Designing an antibody Fv against ribosomal protein L22

This site on the 50S ribosomal protein L22 of Cytomitobacter posed a mixed chemical problem. Aspartates lay among nonpolar helix side chains, beside a glycine-containing loop and both ends of the chain. A binder had to cover the greasy parts while offering partners to the polar groups it took out of water.

Target sequence: MINRFVVAKSNKIYGKPFCFQMIARSMSGCDAHRVVGALDHMPGKYARILKTLVDSAIANAMDKGIDGSLIVDEVVVGRGKYLKRIEFKGRGRVGTKYRPFSNIRVVLKNV

Starting Fv: VH: EVQLVQSGAEVKKPGASVKVSCKASGYTFTYSFMHWVRQAPGQGLEWMGRINPRNGATNYAQKFQGRVTMTRDTSISTAYMELSRLRSDDTAVYYCARPNLTYWGQGTLVTVSS VL: QSVLTQPPSVSEAPRQRVTISCSGSSSNIGIQNVHWYQQLPGKAPKLLIYYNNKRHAGVSDRFSGSKSGTSASLAISGLQSEDEADYYCAAPDSSTQTWVFGGGTKLTVL

Here is the predicted structure of the unmutated complex.
Amino acid sequence: MINRFVVAKSNKIYGKPFCFQMIARSMSGCDAHRVVGALDHMPGKYARILKTLVDSAIANAMDKGIDGSLIVDEVVVGRGKYLKRIEFKGRGRVGTKYRPFSNIRVVLKNV
Amino acid sequence: EVQLVQSGAEVKKPGASVKVSCKASGYTFTYSFMHWVRQAPGQGLEWMGRINPRNGATNYAQKFQGRVTMTRDTSISTAYMELSRLRSDDTAVYYCARPNLTYWGQGTLVTVSS
Amino acid sequence: QSVLTQPPSVSEAPRQRVTISCSGSSSNIGIQNVHWYQQLPGKAPKLLIYYNNKRHAGVSDRFSGSKSGTSASLAISGLQSEDEADYYCAAPDSSTQTWVFGGGTKLTVL
């Protein structure tokens, strides 16, 4: 039996790694098309971004001519940089805001 | 919920062509191959071919090469199978199905009679 | 002629076990995964077993599949009258880049 793998990844995604990971934990072992459907029904940017990555991995499989079931093998969420951002709060006050970034890799397995 | 809804039954004369449609819903149409399989009365399943709806690329069973054309319209998530120069032995139920043949359309009876 | 070979029919008494064989070649079953379909009279085929031995959602654990070499087998235990149907194996064929079916096996519960 030969299992083929397809990968999609994206780096420097604006978003908290923990929030991506909370959704990602439920994706492993599931049918990729069902995962896309489930993510499509979830509100918020974290689900939307994960859906886009799964869609990209499915598209990569199609481009390779892989025909058959695709199972989410793993979703790896890595911590990216926190970018410091100056925020003006009015009345001459200045605050600091950190913008978290994540690196995400989605692996599908043709089973 | 994945659904594949096919066009209605057709009666054709020998030498004519038939074009069967298969409208997909419940998934991203361009990210899944579409297969066509037929079954003559009292006979087994026979794979006809497949189309990659992302780019339109096709693979046909040798038996149908030259007589079958598979196309799609991504704007309405619909696949088409056209079989030309019909003969009486082309009388069959024609099915569309997704990869691993996991979801099947309801079938379209095509009857070829003189 | 079908590319994959199945017996045309099998029969067995209720509550017993039956197996349905599917014989292919090195270019299909030998290196590809096998799928099994049940077709009740007048209905479209339904997936039972995919990727040799995995049950589709909602399929009873009375159904099991296996693969060895260039052959595959579907086993049905605890036979019930509602299991009477036609059963088909299918697999991709790497040499032709097509899919191939078995000829089908009619199961009769005696």
């Amino acid at each position: 039996m030969i299992n083929r793998f397809v990968v999609a990844k994206s780096n420097k995604i604006y978003g908290k790694p923990f929030c991506f990971q909370m959704i990602a934990r439920s994706m492993s072992g599931c049918d990729a098309h069902r995962v896309v459907g489930a993510l499509d029904h979830m509100p918020g940017k974290y689900a939307r971004i994960l859906k886009t990555l799964v869609d990209s991995a499915i598209a990569n499989a199609m481009d390779k001519g892989i025909d058959g079931s695709l199972i989410v093998d793993e979703v790896v969420v890595g911590r990216g940089k926190y970018l410091k951002r100056i925020e003006f709060k009015g009345r001459g006050r200045v605050g600091t805001k950190y913008r978290p970034f994540s690196n995400i890799r989605v692996v599908l397995k043709n089973v | 919920e994945v659904q594949l809804v096919q066009s209605g039954a057709e009666v054709k004369k020998p030498g004519a062509s038939v074009k069967v449609s298969c409208k997909a819903s419940g998934y991203t149409f361009t990210y899944s191959f579409m297969h066509w399989v037929r079954q003559a009365p009292g006979q087994g399943l026979e794979w006809m071919g497949r189309i990659n709806p992302r780019n339109g690329a096709t693979n046909y069973a040798q038996k149908f090469q030259g007589r079958v054309t598979m196309t799609r319209d991504t704007s309405i998530s619909t696949a088409y199978m056209e079989l030309s120069r019909l003969r009486s032995d082309d009388t069959a139920v024609y099915y569309c199905a997704r990869p691993n043949l996991t979801y099947w359309g309801q079938g379209t009876l095509v009857t070829v009679s003189s | 002629q079908s590319v994959l070979t199945q017996p045309p029919s099998v029969s067995e008494a209720p509550r017993q076990r039956v197996t349905i064989s599917c014989s292919g070649s090195s270019s299909n079953i030998g290196i590809q995964n096998v799928h099994w379909y049940q077709q009740l009279p007048g209905k479209a085929p339904k997936l039972l077993i995919y990727y040799n031995n995995k049950r589709h959602a909602g399929v009873s654990d009375r159904f099991s599949g296996s693969k060895s070499g260039t052959s595959a087998s579907l086993a049905i235990s605890g036979l019930q009258s509602e299991d009477e149907a036609d059963y088909y194996c299918a697999a991709p064929d790497s040499s032709t880049q097509t899919w191939v079916f078995g000829g089908g096996t009619k199961l009769t519960v005696l």

Numbering ran sequentially along each chain, not by an antibody scheme. All structures and outcomes were computed predictions, and none was tested experimentally.

In the starting model, heavy-chain Y31 rested against target D55 and I58, and heavy-chain F33 covered target M62, G65 and D67. Light-chain Y51 held the target's C-terminal N110 and V111. Each variant was built from the best design so far, called the reference, and compared with it.

Following heavy-chain N55K and T102R with light-chain Q32E, the Fv was predicted to bind more strongly. None of the old residues had a steady contact. In CDR-H2, K55 formed a salt bridge with target D63, while heavy-chain R54 switched from that aspartate to target D55. In CDR-H3, R102 hydrogen-bonded to target S69, and light-chain E32 stayed unengaged.

Heavy-chain F33 and N100 gained backbone hydrogen bonds to target D67, though heavy-chain R50 lost its salt bridge there and heavy-chain N52 its bond to target M62. Pairing both helix aspartates plausibly helped, but no change was isolated. All three entered the reference.

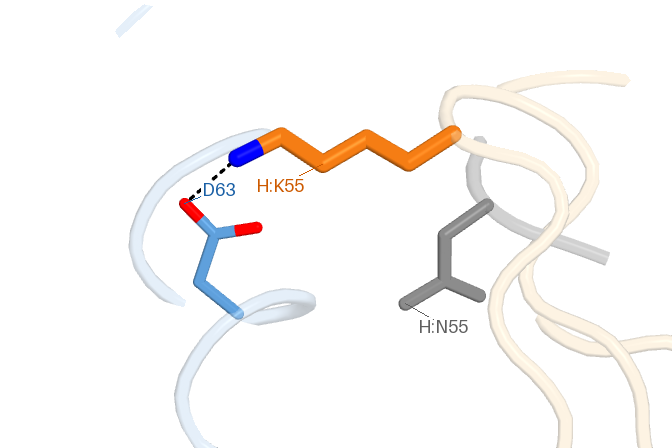
Heavy-chain N55K beside target D63, with the old side chain gray, the new one orange and the target blue. Each close-up shows one of several predicted models, with close polar atoms joined by dashes; the text goes by what most predictions agree on, which may be fewer bonds.

Change: heavy-chain F33D and P99H. Predicted verdict: strongly destabilizing for binding. F33 in CDR-H1 had covered target M62 and the adjoining loop, and P99 in CDR-H3 had met target G68. The variant could not be placed reliably. A carboxylate near target D67 may have been repelled, or the histidine may have crowded the loop.

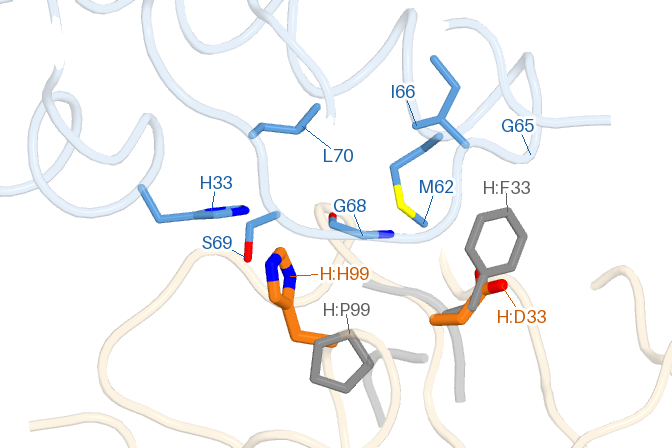
Heavy-chain F33D and P99H with target M62, G65, G68 and S69.

The variant with heavy-chain F33M and light-chain Y51L and N52F was a weaker predicted binder. Methionine kept the target loop but lost M62. In CDR-L2, leucine still touched target V111 but could not make tyrosine's hydrogen bonds, and F52 found no steady partner. The salt bridge from heavy-chain R54 also disappeared, leaving several possible causes.

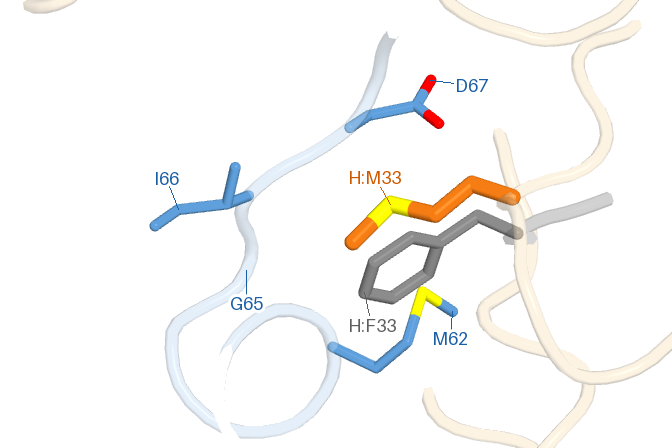
Heavy-chain F33M with target M62, G65, I66 and D67.

Following heavy-chain T30S, F33Y and N100Y, predicted binding was far weaker. T30 had only grazed target M62, whereas F33 and N100 both held target D67. No dependable complex emerged. The added bulk of the tyrosines may not have fitted around that loop.

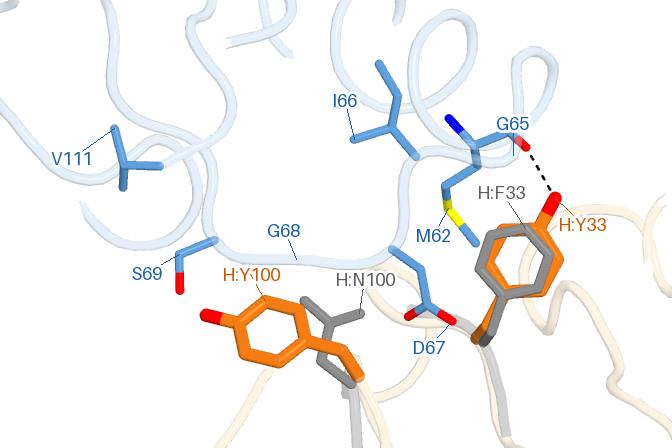
Heavy-chain F33Y and N100Y with target M62, D67, G68 and V111.

Change: heavy-chain F33L and light-chain G30L. Predicted verdict: roughly neutral for binding, so the reference stood. Heavy-chain L33 kept phenylalanine's contacts, including target M62, suggesting that nonpolar shape mattered more than aromaticity. Light-chain position 30 remained out of contact. Elsewhere, heavy-chain Y31 lost some packing and light-chain N33 gained a bond to the backbone of target I2.

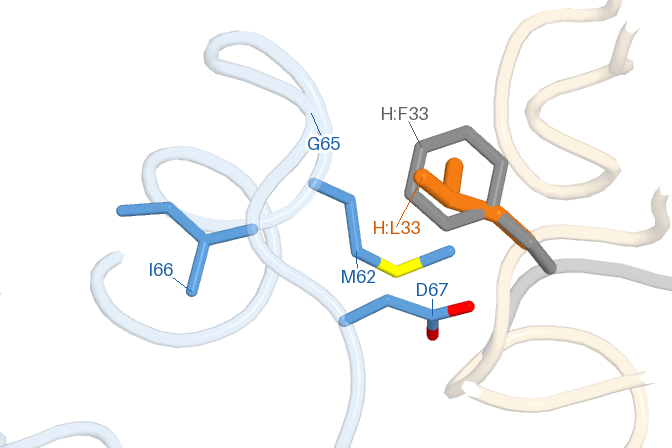
Heavy-chain F33L with target M62, G65, I66 and D67.

The variant with heavy-chain T28I and P99N was a stronger predicted binder. In CDR-H1, where threonine had been idle, I28 lay against target H33 and V36 and bonded to that histidine through its backbone. N99 kept proline's contact with target G68 and added hydrogen bonds to the backbone and side chain of S69, which a proline ring cannot offer. Either gain could have contributed, and both changes were carried forward.

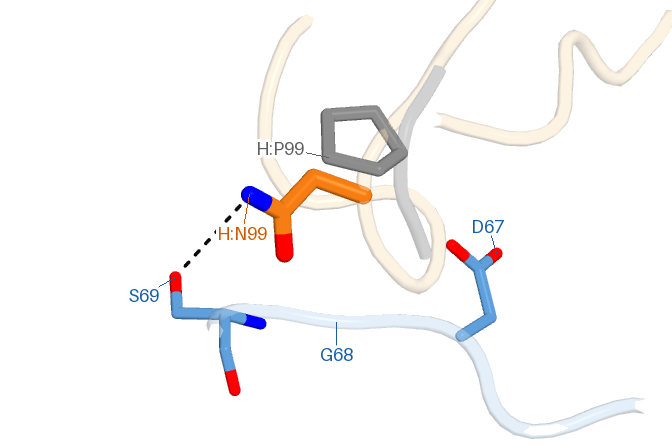
Heavy-chain P99N with target D67, G68 and S69.

Following heavy-chain Y27D and Y31K, the Fv was expected to bind far more weakly. Y31 had spanned target V36, D55 and I58 while hydrogen-bonding to D55. Lysine offered only a salt bridge to that aspartate, and heavy-chain R54 lost its own. D27 gave up a faint contact with target H33, and heavy-chain I28 and N99 also loosened. Charge pairing seemed a poor substitute for the ring's coverage.

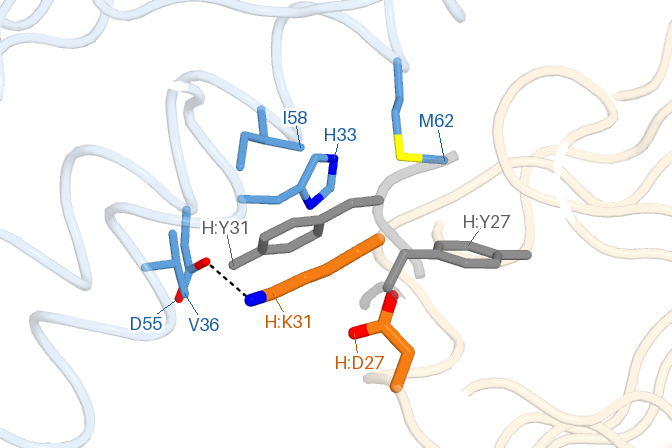
Heavy-chain Y31K and Y27D with target H33, V36, D55 and I58.

Change: heavy-chain Y31W and S32T with light-chain Y51L. Predicted verdict: strongly destabilizing for binding. Tryptophan covered target H33, V36 and I58, but target D55 lost both the tyrosine hydrogen bond and its salt bridge with heavy-chain R54. Threonine made only glancing contacts, and leucine again dropped the bonds to the target's C-terminus. The polar losses probably outweighed new backbone bonds elsewhere.

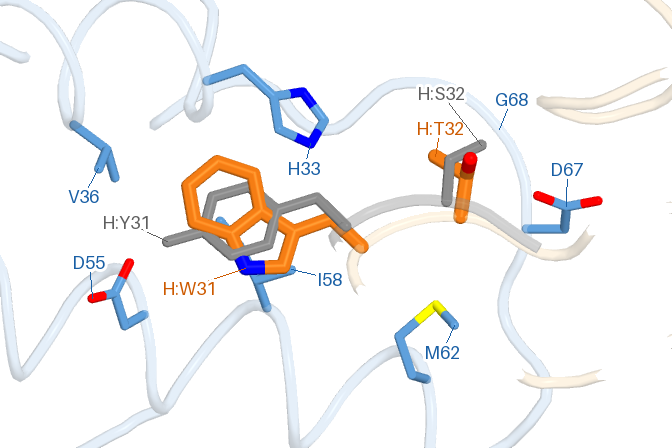
Heavy-chain Y31W and S32T with target H33, V36, D55 and I58.

The variant with heavy-chain S32N and N100L was predicted to bind about as well as the reference, and was not kept. Position 32 remained marginal. L100 preserved the packing against target D67 and G68 and the bond from its own backbone to D67, which may explain why the amide was dispensable. Heavy-chain R102 lost its bond to target S69.

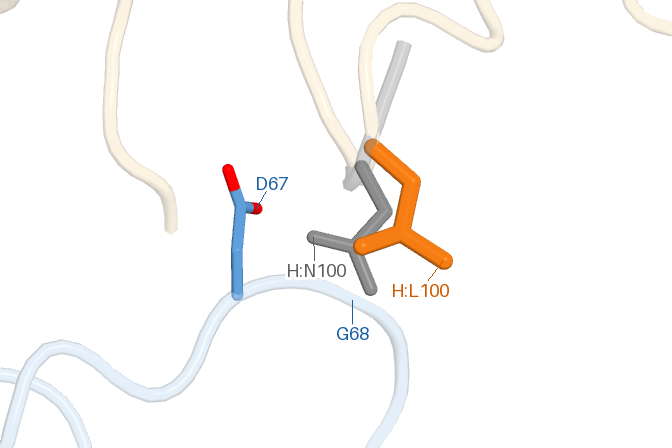
Heavy-chain N100L with target D67 and G68.

Following heavy-chain P53F and R54I, modelled binding was far weaker, with no trustworthy placement. P53 had skimmed target M62, and R54 had paired with target D55 while lying over A59. Isoleucine removed that charge, and replacing proline may also have reshaped CDR-H2.

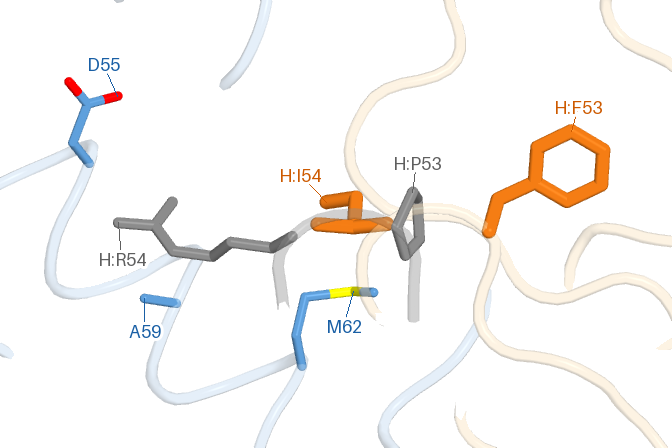
Heavy-chain R54I and P53F with target D55, A59 and M62.

Change: heavy-chain Y31E and N52L. Predicted verdict: strongly destabilizing for binding. The geometry was too uncertain to assign new contacts. Glutamate put a negative charge where tyrosine had bonded to target D55, a likely repulsion, though replacing N52 against target M62 could also have hurt.

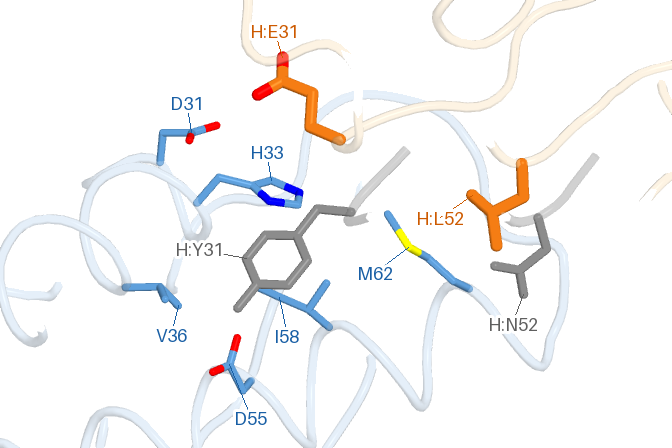
Heavy-chain Y31E and N52L with target V36, D55, I58 and M62.

The variant with heavy-chain R54G and R102F was a weaker predicted binder. Neither new residue engaged steadily, so the arginines' links to target D55, A59 and S69 vanished. Heavy-chain N99 also traded a bond with target S69 for one with the G68 backbone. Losing either arginine could have accounted for the decline.

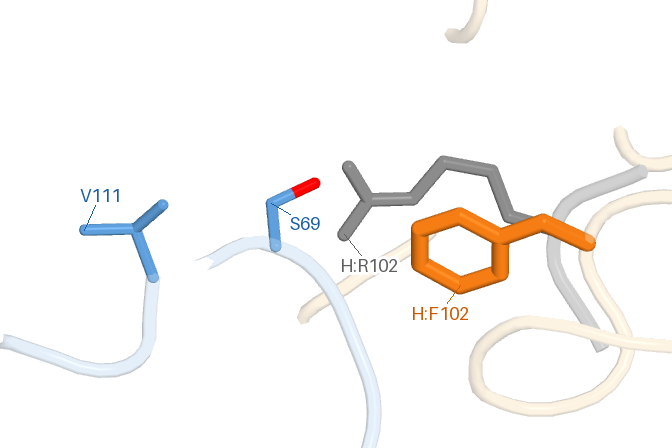
Heavy-chain R102F with target S69 and V111.

Following heavy-chain G26F and S32N, the Fv was predicted to bind about as strongly as before. Position 26 stayed off the target, and position 32 still only brushed it around M62 and D67. Neither change was retained.

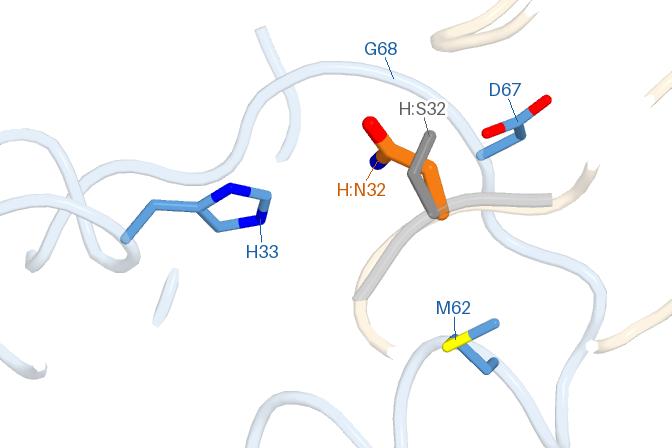
Heavy-chain S32N with target H33, M62, D67 and G68.

Change: heavy-chain G26Q and S32R with light-chain Y51F. Predicted verdict: destabilizing for binding. Glutamine made no steady contact and arginine only slight ones. Phenylalanine kept the ring against target M1 and V111 but lost the hydrogen bonds to N110 and the V111 backbone. This pointed to the tyrosine hydroxyl, although a cost from the arginine was not excluded.

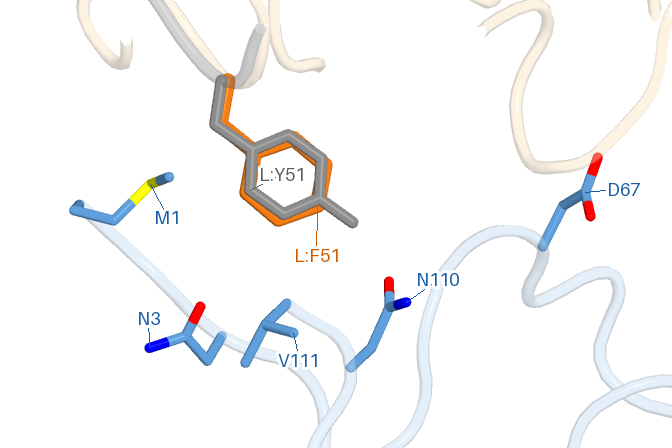
Light-chain Y51F with target M1, N110 and V111.

The variant with heavy-chain F33K and N52W and light-chain Y51L was a far weaker predicted binder, and its position on the target was unresolved. Both heavy-chain residues had lain against target M62, whose nonpolar side chain might have accommodated charge and extra bulk poorly. The light-chain hydroxyl was also gone.

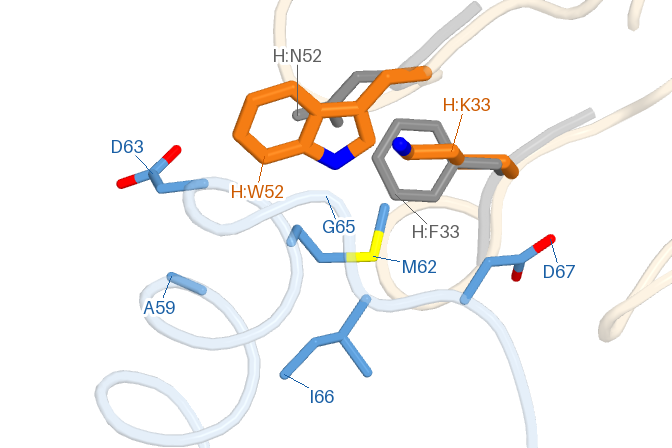
Heavy-chain F33K and N52W with target A59, M62, D63 and D67.

Following heavy-chain S32E and light-chain N33D, predicted binding was stronger. Glutamate settled against target H33, where serine had made only faint contacts with M62 and D67. In CDR-L1, D33 exchanged a passing touch on target M1 for a salt bridge with target R4, which light-chain Y51 now also contacted. Acidic groups apparently suited these more basic edges of the site. The changes were not separated, and both entered the reference.

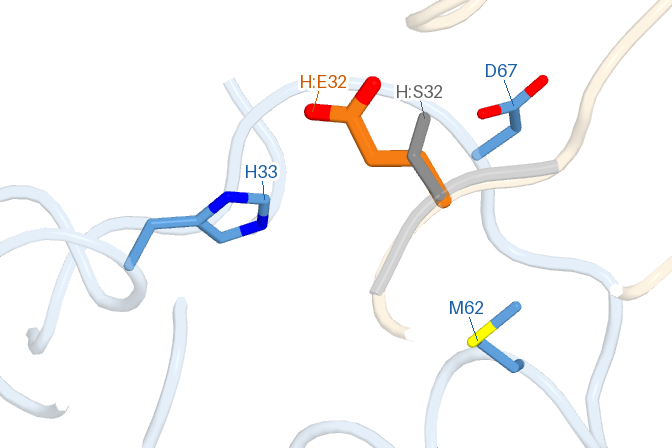
Heavy-chain S32E with target H33, M62 and D67.

Change: heavy-chain F33L and N100K. Predicted verdict: destabilizing for binding. Leucine kept phenylalanine's partners, and lysine held target D67 while adding a hydrogen bond to target N110. Only the contact of heavy-chain I28 with target V36 was lost, so the contacts explained little. The earlier tolerance of F33L cast some suspicion on the lysine.

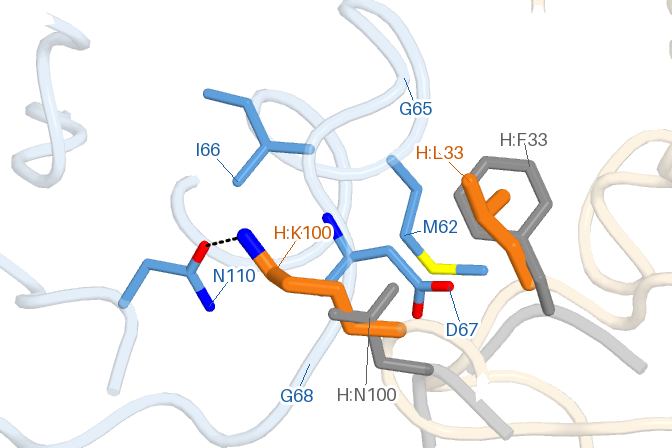
Heavy-chain F33L and N100K with target M62, D67, G68 and N110.

The variant with heavy-chain F33Q, N52L and N99Y was a far weaker predicted binder and gave no reliable complex. It replaced residues lying against target M62 along with the amide bonded to target S69. A polar glutamine over methionine and a bulky tyrosine beside the loop were both plausible causes.

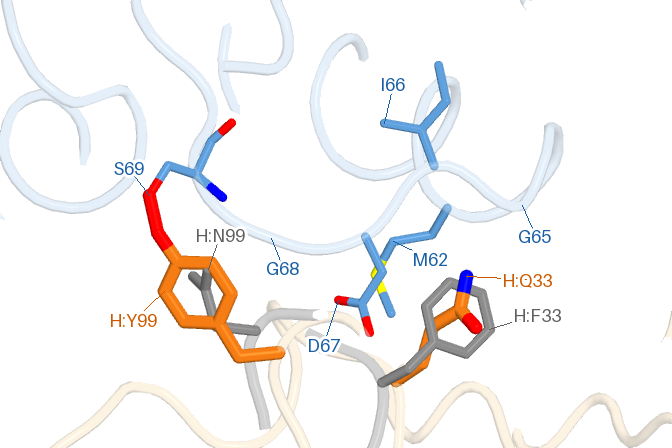
Heavy-chain F33Q and N99Y with target M62, D67, G68 and S69.

The best design carried heavy-chain T28I, S32E, N55K, P99N and T102R with light-chain Q32E and N33D. It was predicted to bind far better than the start, through a confidently modelled interface.

Final Fv: VH: EVQLVQSGAEVKKPGASVKVSCKASGYIFTYEFMHWVRQAPGQGLEWMGRINPRKGATNYAQKFQGRVTMTRDTSISTAYMELSRLRSDDTAVYYCARNNLRYWGQGTLVTVSS VL: QSVLTQPPSVSEAPRQRVTISCSGSSSNIGIEDVHWYQQLPGKAPKLLIYYNNKRHAGVSDRFSGSKSGTSASLAISGLQSEDEADYYCAAPDSSTQTWVFGGGTKLTVL

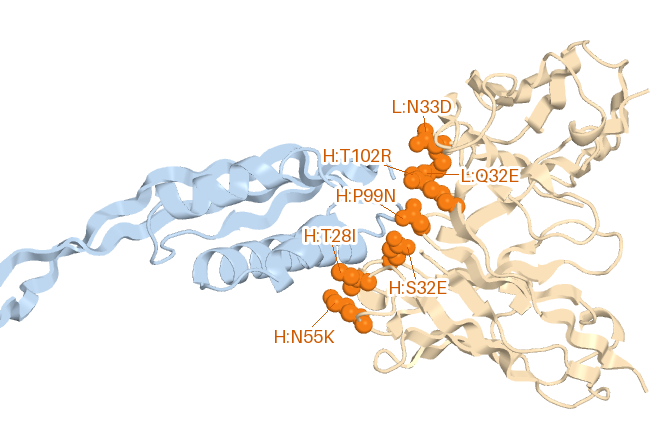
The final complex, with the target pale blue, the binder pale orange and side chains that differ from the start as orange spheres.

The predictions favored nonpolar cover over the target's helices: heavy-chain I28 against V36, heavy-chain Y31 across V36 and I58 with a bond to D55, and phenylalanine, or possibly leucine, at heavy-chain 33 over M62. Around this they favored matched charges, with heavy-chain R54 and K55 facing target D55 and D63, light-chain D33 facing target R4, and heavy-chain E32 beside target H33. Hydrogen bonds completed the interface, from heavy-chain H35 and the N100 backbone to target D67, from heavy-chain N99 and R102 to target S69, and from light-chain Y51 to the target's C-terminus.

Because changes came in groups, the cautions remained inferences. The predictions disfavored charged residues at heavy-chain 31 or 33, aromatic rings at heavy-chain 99 or 100, removal of the charge at heavy-chain 54, and loss of the hydroxyl at light-chain 51.